Engineer: Which surface of the target does this minibinder cover? The target is a Tat (twin-arginine translocation) pathway signal sequence domain-containing protein from Halobacteria.

Target: MSLPTRRRFLQAGFLTASVGSSGCLGLFESYPQTGLLLVNWGGEQPRTVVVRVTDTDDETLYHDTLTVPADGRLERENIVDTGPINVSAYVEGNPEFPFDRFFDFAGCRAARPVITVRNGVVTRIGKQDTCRPDEEPHD

Starting binder: QDFEEIFSDGQFSNLIKAYRKLKRENSSPEQIENVFDAILEYLVENYGFDEDFTEEDLEALIQ

Computed backbone of the complex, before any changes:
Amino acid sequence: MSLPTRRRFLQAGFLTASVGSSGCLGLFESYPQTGLLLVNWGGEQPRTVVVRVTDTDDETLYHDTLTVPADGRLERENIVDTGPINVSAYVEGNPEFPFDRFFDFAGCRAARPVITVRNGVVTRIGKQDTCRPDEEPHD
Amino acid sequence: QDFEEIFSDGQFSNLIKAYRKLKRENSSPEQIENVFDAILEYLVENYGFDEDFTEEDLEALIQ
């Protein structure tokens, strides 16, 4: 006689408890596939930006040389999917004026650093993210 | 305001170097103003400066 099993009382409860016993809190930290935006603010010519993204051990996660159109923008998707990160950038020809900023996008659904160039130098590294709706007043 | 922290800030230092380079090269007033605006934005965001801080105030700060 094949009767219904008692397994429905023991659904995923035991498995959840087993998984939760040793470090499941650490398993809840996730990072988005982080993008990148470059803005050539009011520039009369294209600017070439050297971008380096590193982890907390200063290991390179992303490195590229990107040309942003005059008064234009350039987007990249999925440059890193881990964090925390440090974003460092300078304009080619002006390596003596680097700019860098640290980000931790843990728990965000989407995120991208925003690199602003004015007059041939990086003047700001901001962000756009969807971590908490009330924390994103500007980019 | 914490002036010692500001002067050890490498990003502020780099913005000031860029500003001084534009001044030395006799760059247009518009170009100089654009970099000054970036410096002001940085000071407001990171050190709580008033937005009415002027270029003359900056010159006095970094003399």
């Amino acid at each position: 006689m094949s009767l219904p099993t008692r397994r429905r009382f023991l659904q995923a409860g035991f498995l959840t408890a087993s998984v939760g016993s040793s470090g499941c809190l650490g398993l809840f930290e996730s990072y988005p596939q982080t993008g990148l935006l470059l803005v050539n603010w009011g520039g009369e010519q294209p600017r070439t930006v050297v971008v380096r993204v590193t982890d907390t051990d200063d290991e390179t996660l992303y490195h590229d040389t990107l040309t942003v159109p005059a008064d234009g923008r350039l987007e990249r998707e999925n440059i890193v999917d881990t964090g925390p990160i440090n974003v460092s950038a300078y304009v080619e020809g002006n390596p003596e004026f680097p700019f860098d900023r640290f980000f931790d996008f843990a728990g965000c659904r989407a995120a991208r650093p925003v690199i602003t160039v004015r007059n041939g130098v990086v003047t700001r590294i901001g962000k756009q993210d969807t971590c908490r709706p009330d924390e994103e007043p500007h980019d | 305001q914490d002036f010692e922290e500001i002067f050890s800030d490498g990003q502020f230092s780099n913005l000031i170097k860029a500003y001084r380079k534009l001044k030395r090269e006799n760059s247009s007033p518009e170009q100089i103003e654009n970099v000054f605006d970036a410096i002001l934005e940085y000071l407001v965001e990171n050190y709580g400066f008033d937005e009415d801080f002027t270029e003359e105030d900056l010159e006095a700060l970094i003399q």

Analyst: A patch of strands and loops. Binder helix 2 lies over target Phe97 and Phe99, while helix 3 meets Arg118, Asn119, Thr123 and Arg124. The binder has 63 residues, so higher numbers always belong to the target. All structures and binding effects here are predicted, not measured.

Engineer: Does Asn34→Ser with Ala38→Lys strengthen the binder's hold?

Analyst: No, predicted binding gets weaker. Ala38 on helix 3 sits against Thr123, while Asn34 only grazes Arg118 and Asn119. The mutant has no reliable placement; a long, positive lysine may fit poorly so near Arg118.

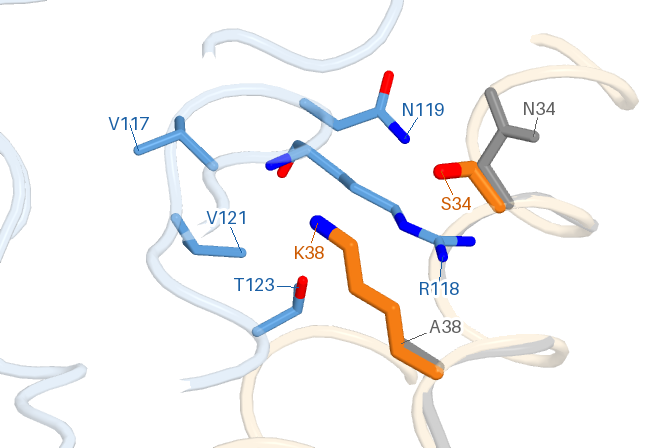
Asn34→Ser and Ala38→Lys near target Arg118, Asn119 and Thr123, with old side chains gray, new ones orange and target residues blue. Dashes in these pictures mark polar contacts in a single prediction; some don't hold up in repeat predictions, and the text doesn't count them.

Engineer: Would Asn14→Asp with Glu41→Arg outcompete the running best?

Analyst: No, it is predicted to lose. Asn14 touches Phe97 and hydrogen-bonds to the Pro98 backbone, and Glu41 forms a salt bridge with Arg118. The new contacts are uncertain, but arginine facing arginine probably turns attraction into repulsion.

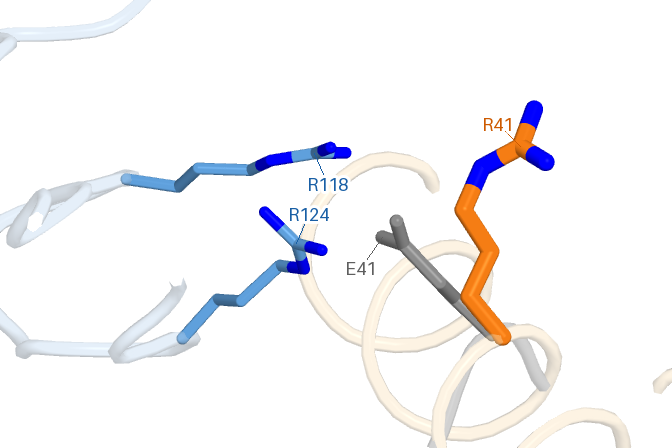
Glu41→Arg beside target Arg118 and Arg124.

Engineer: Would Asn14→Tyr with Lys17→Tyr strengthen the grip?

Analyst: No, the modelled grip weakens. Both original residues rest on Phe97, and the mutant finds no dependable pose. Two bulky rings may crowd that loop and sacrifice Asn14's hydrogen bond.

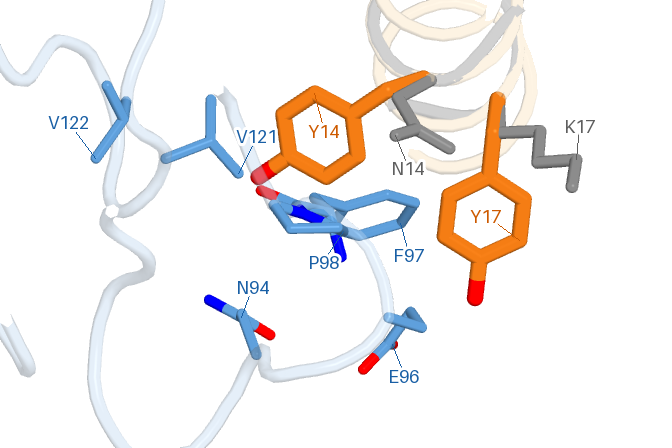
Asn14→Tyr and Lys17→Tyr around target Phe97 and Pro98.

Engineer: Can I order Gln11→Asn with Lys17→Arg without worrying about losing binding?

Analyst: Yes, predicted binding improves greatly, making this the running best. The shorter Asn11 keeps glutamine's contact with Phe99 and its hydrogen bond to the Asp100 backbone. Arg17 still lies on Phe97 and adds a hydrogen bond to the Glu96 backbone, though Ala18 loses touch with Val121. Arginine's flat, hydrogen-donating tip plausibly suits this loop, but either mutation could contribute.

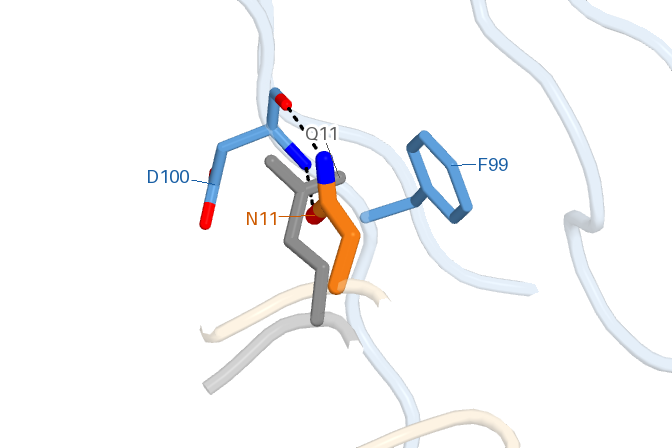
Gln11→Asn beside target Phe99 and Asp100.

Engineer: Does Arg17→Phe with Lys21→Gln tighten that hold?

Analyst: No, computed binding gets much weaker. Phe17 keeps the Phe97 contact, but its ring cannot hydrogen-bond to Glu96. Gln21 only brushes Phe97, where lysine lay against it.

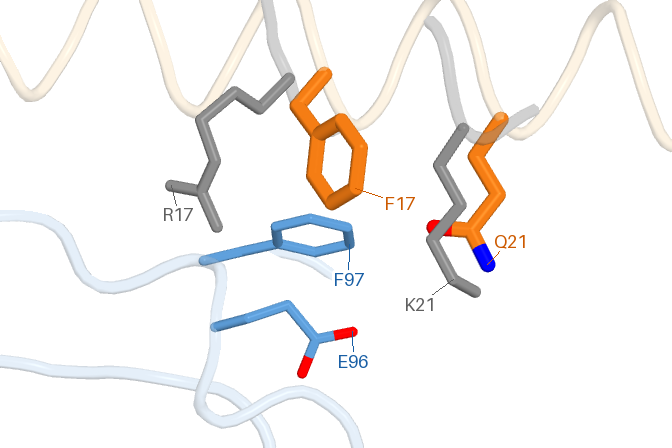
Arg17→Phe and Lys21→Gln near target Glu96 and Phe97.

Engineer: Would Asn11→Asp with Leu15→Trp beat the running best?

Analyst: No, it is expected to lose badly, with no trustworthy pose. Leu15 nestles against Phe99 and Thr123, where tryptophan may be too large. Aspartate also lacks the amide hydrogens that Asn11 may donate to the Asp100 backbone.

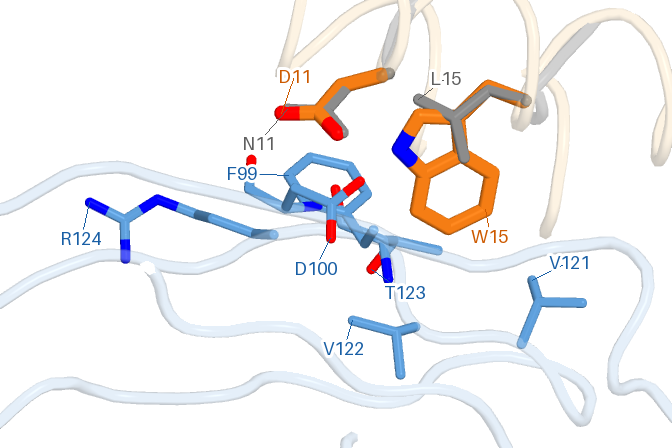
Asn11→Asp and Leu15→Trp near target Phe99, Asp100 and Thr123.

Engineer: Would Val35→Ser with Glu45→Gln improve the grip?

Analyst: No, predicted binding stays roughly where it was, so the running best stands. Val35's packing against Asn119 and Glu45's salt bridge with Arg124 both fade to glancing contacts as the binder shifts. Apparently neither is indispensable.

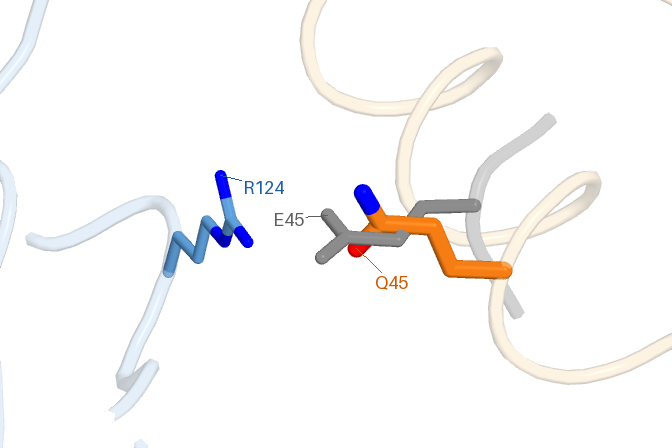
Glu45→Gln beside target Arg124.

Engineer: Can I order Leu15→Gln with Glu45→Lys and keep binding?

Analyst: No, expect a steep drop. The mutant cannot be placed reliably. Glutamine brings a polar amide to leucine's hydrophobic seat by Phe99, and lysine may repel Arg124, which glutamate attracts.

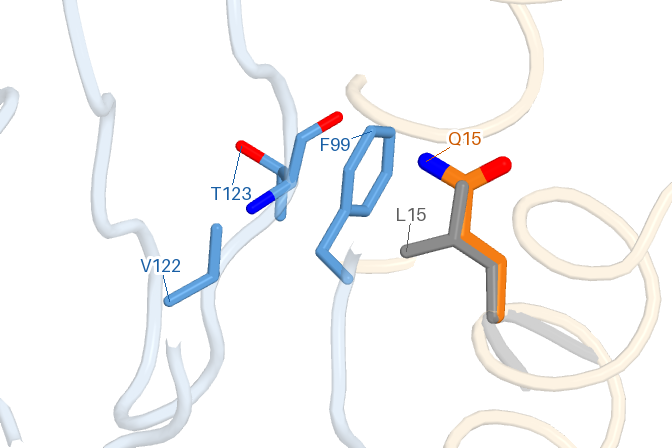
Leu15→Gln near target Phe99 and Thr123.

Engineer: Does Leu15→Tyr with Glu41→Asp strengthen binding?

Analyst: No, it is predicted to be far weaker, and the pose is unresolved. Tyrosine may overfill leucine's space at Phe99 and Thr123. Aspartate keeps the charge but may be too short for the Arg118 bridge.

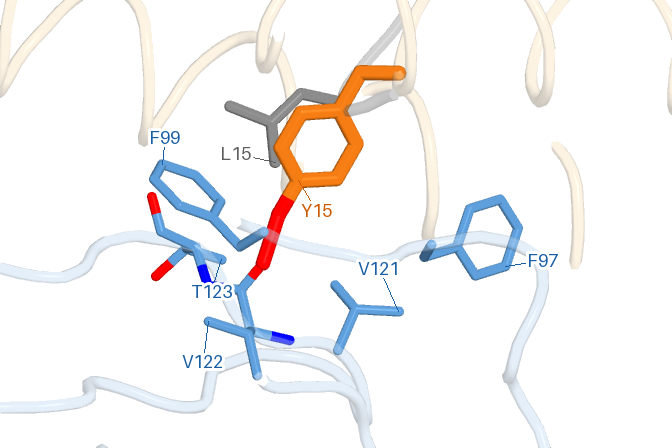
Leu15→Tyr among target Phe97, Phe99 and Thr123.

Engineer: Would Leu22→Arg with Tyr42→Phe outcompete the running best?

Analyst: No, it falls far behind in the predictions. Leu22 hardly reaches Asn119, whereas Arg22 hydrogen-bonds to its backbone. Phe42 keeps tyrosine's contact with Phe99, and Ala18 regains Val121. These contacts don't explain the loss.

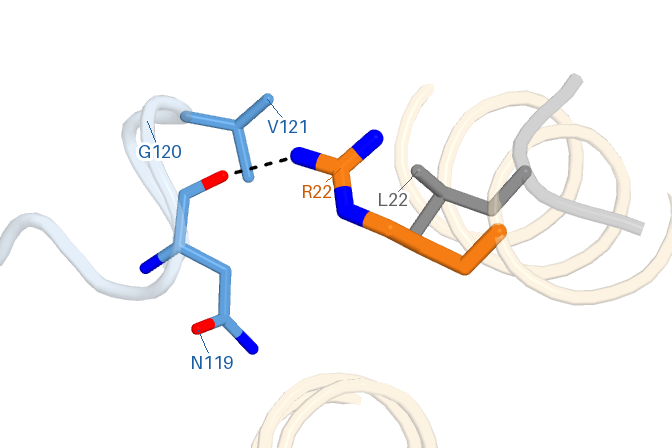
Leu22→Arg near target Asn119, Gly120 and Val121.

Engineer: Would Gln31→Glu with Val35→Ile firm up the grip?

Analyst: Yes, modelled binding strengthens, and both mutations join the running best. Glu31 retains glutamine's packing and backbone hydrogen bond with Asn119, and Ile35 leans on Asn119 as valine does. Isoleucine's extra carbon may fill space better, or glutamate may favor nearby Arg118, but the unchanged contacts leave the cause open.

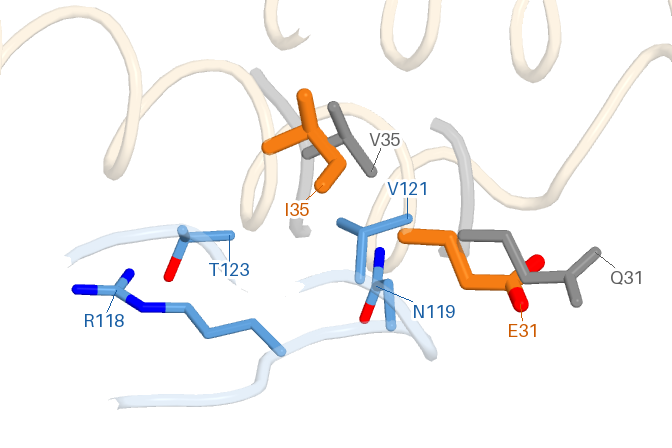
Gln31→Glu and Val35→Ile near target Arg118 and Asn119.

Engineer: Can I order Glu41→Gly with Glu45→Met without sacrificing binding?

Analyst: No, predicted binding drops sharply. Both of helix 3's salt bridges disappear: Gly41 has no lasting target contact, and Met45 merely skims Arg124. Glycine may also loosen the helix.

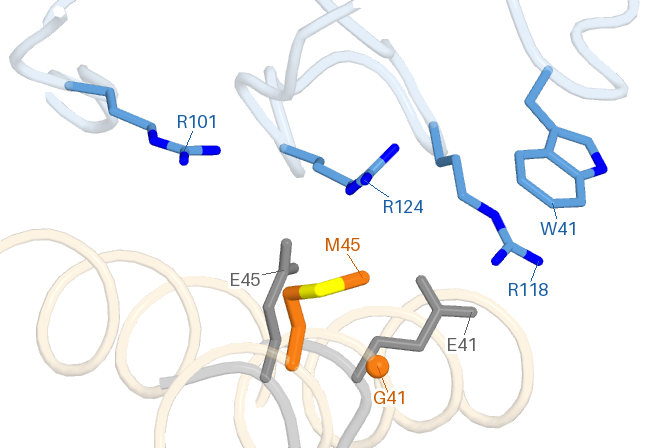
Glu41→Gly and Glu45→Met near target Arg118 and Arg124.

Engineer: Does Leu15→His with Leu22→Asn give a stronger hold?

Analyst: No, the computed hold is much weaker, with no settled pose. Histidine is probably a poor, more polar substitute for leucine against Phe99 and Thr123. Leu22 scarcely meets the target, but could support the binder's own fold.

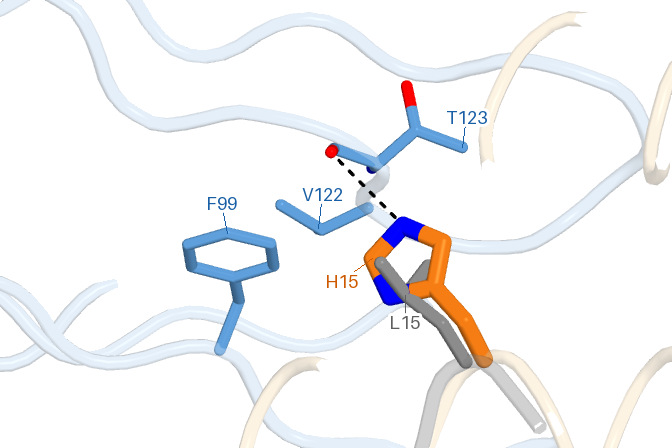
Leu15→His beside target Phe99 and Thr123.

Engineer: Would Glu41→Ala with Tyr42→Trp outdo the running best?

Analyst: No, it is predicted to lose heavily. Trp42 stays on Phe99, but Ala41 gives up the Arg118 salt bridge. Binder Asn34 now touches and hydrogen-bonds to Arg118, which seemingly cannot compensate.

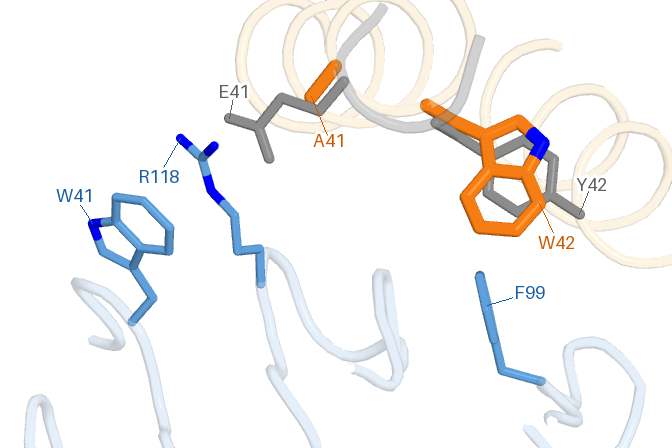
Glu41→Ala and Tyr42→Trp near target Phe99 and Arg118.

Engineer: Would Ala18→Glu with Glu41→Ser strengthen the grip?

Analyst: No, the predicted grip weakens greatly, and the placement is uncertain. Glutamate puts a charge where alanine meets the nonpolar ring of Phe97, and serine cannot form a salt bridge with Arg118. Either could hurt.

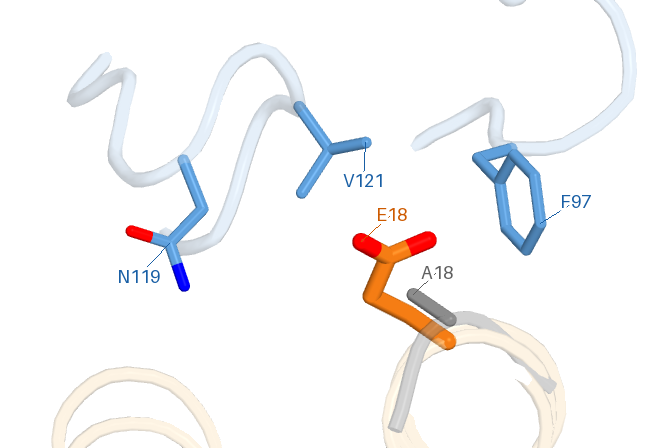
Ala18→Glu among target Phe97, Asn119 and Val121.

Engineer: Can I order Lys21→Leu with Glu45→Phe without risking binding?

Analyst: No, a large drop is expected. Leu21 still rests on Phe97, but Phe45 loses the Arg124 bridge without finding another partner, and the binder moves. Since the Gln45 mutant tolerates losing that bridge, hydrophobic replacements at these charged positions may be the trouble.

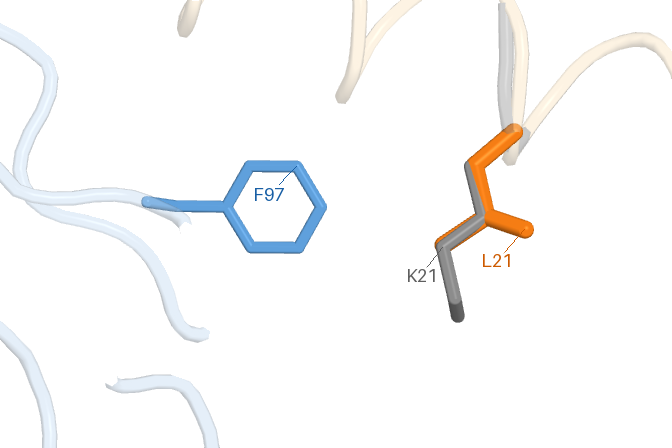
Lys21→Leu beside target Phe97.

Engineer: Does Asn11→Ser with Leu15→Val improve the hold?

Analyst: No, modelled binding is far weaker, and no clear pose emerges. Both side chains shorten, so serine may miss the Asp100 backbone and valine may fall short of Phe99 and Thr123.

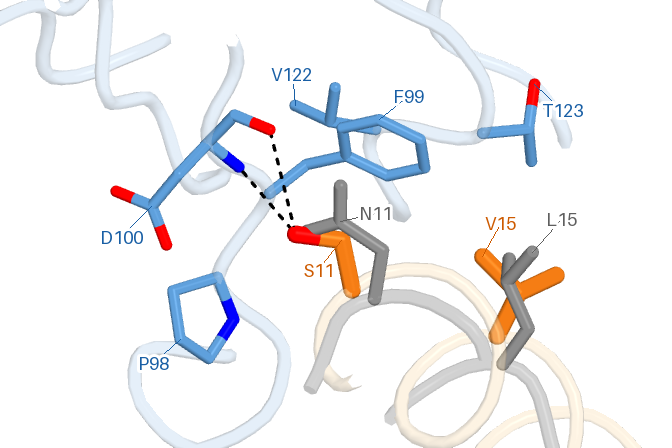
Asn11→Ser and Leu15→Val near target Phe99, Asp100 and Thr123.

Engineer: Would Glu4→Pro with Ala18→Tyr outcompete the running best?

Analyst: Yes, it is predicted to win, and both mutations are kept. Where Ala18 touches only Phe97, Tyr18 spans Phe97, Gly120 and Val121 and hydrogen-bonds to the Gly120 backbone. The binder shifts, bringing Ala38 against Arg118 and easing Asn14 off Pro98, though their hydrogen bond remains. Position 4, on helix 1, has no stable target contact either way, so tyrosine is the likelier contributor, though it is never tried alone.

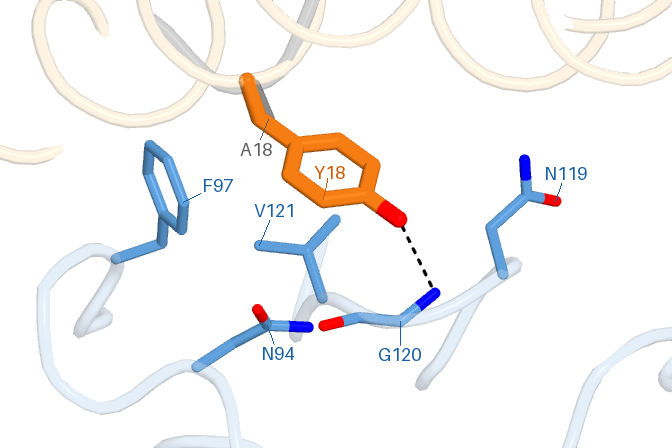
Ala18→Tyr among target Phe97, Gly120 and Val121.

Engineer: Which design is best overall?

Analyst: That one, carrying Glu4→Pro, Gln11→Asn, Lys17→Arg, Ala18→Tyr, Gln31→Glu and Val35→Ile. Its interface is confidently modelled, and its predicted binding is far better than the starting binder's.

Final binder: QDFPEIFSDGNFSNLIRYYRKLKRENSSPEEIENIFDAILEYLVENYGFDEDFTEEDLEALIQ

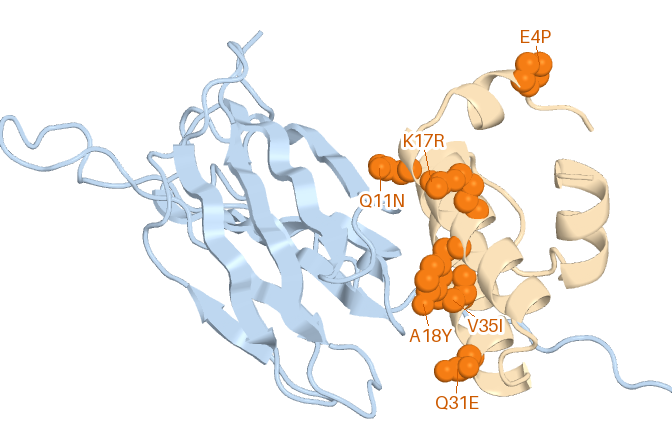
The final complex, with the target pale blue, the binder pale orange and side chains that differ from the start as orange spheres.

Engineer: So what does this target want from a binder?

Analyst: The mutations come in pairs, so single-position preferences are inferences. On helix 2, the predictions favor covering Phe97 and Phe99 while hydrogen-bonding to the surrounding target backbone. That means short amides at 11 and 14, arginine at 17 and tyrosine at 18, with Lys21 alongside Phe97. Position 15 appears to need leucine, since every mutant with a larger, smaller or more polar residue there fares much worse.

On helix 3, they favor Glu31 and Ile35 by Asn119, a small Ala38, Tyr42 on Phe99, and Glu41 reaching Arg118. Every mutant replacing Glu41 loses, even with aspartate. Glu45 pairs with Arg124, although glutamine seems tolerated. The predictions argue against positive charges at 38, 41 or 45, aromatic rings at 17, and hydrophobic residues at 45.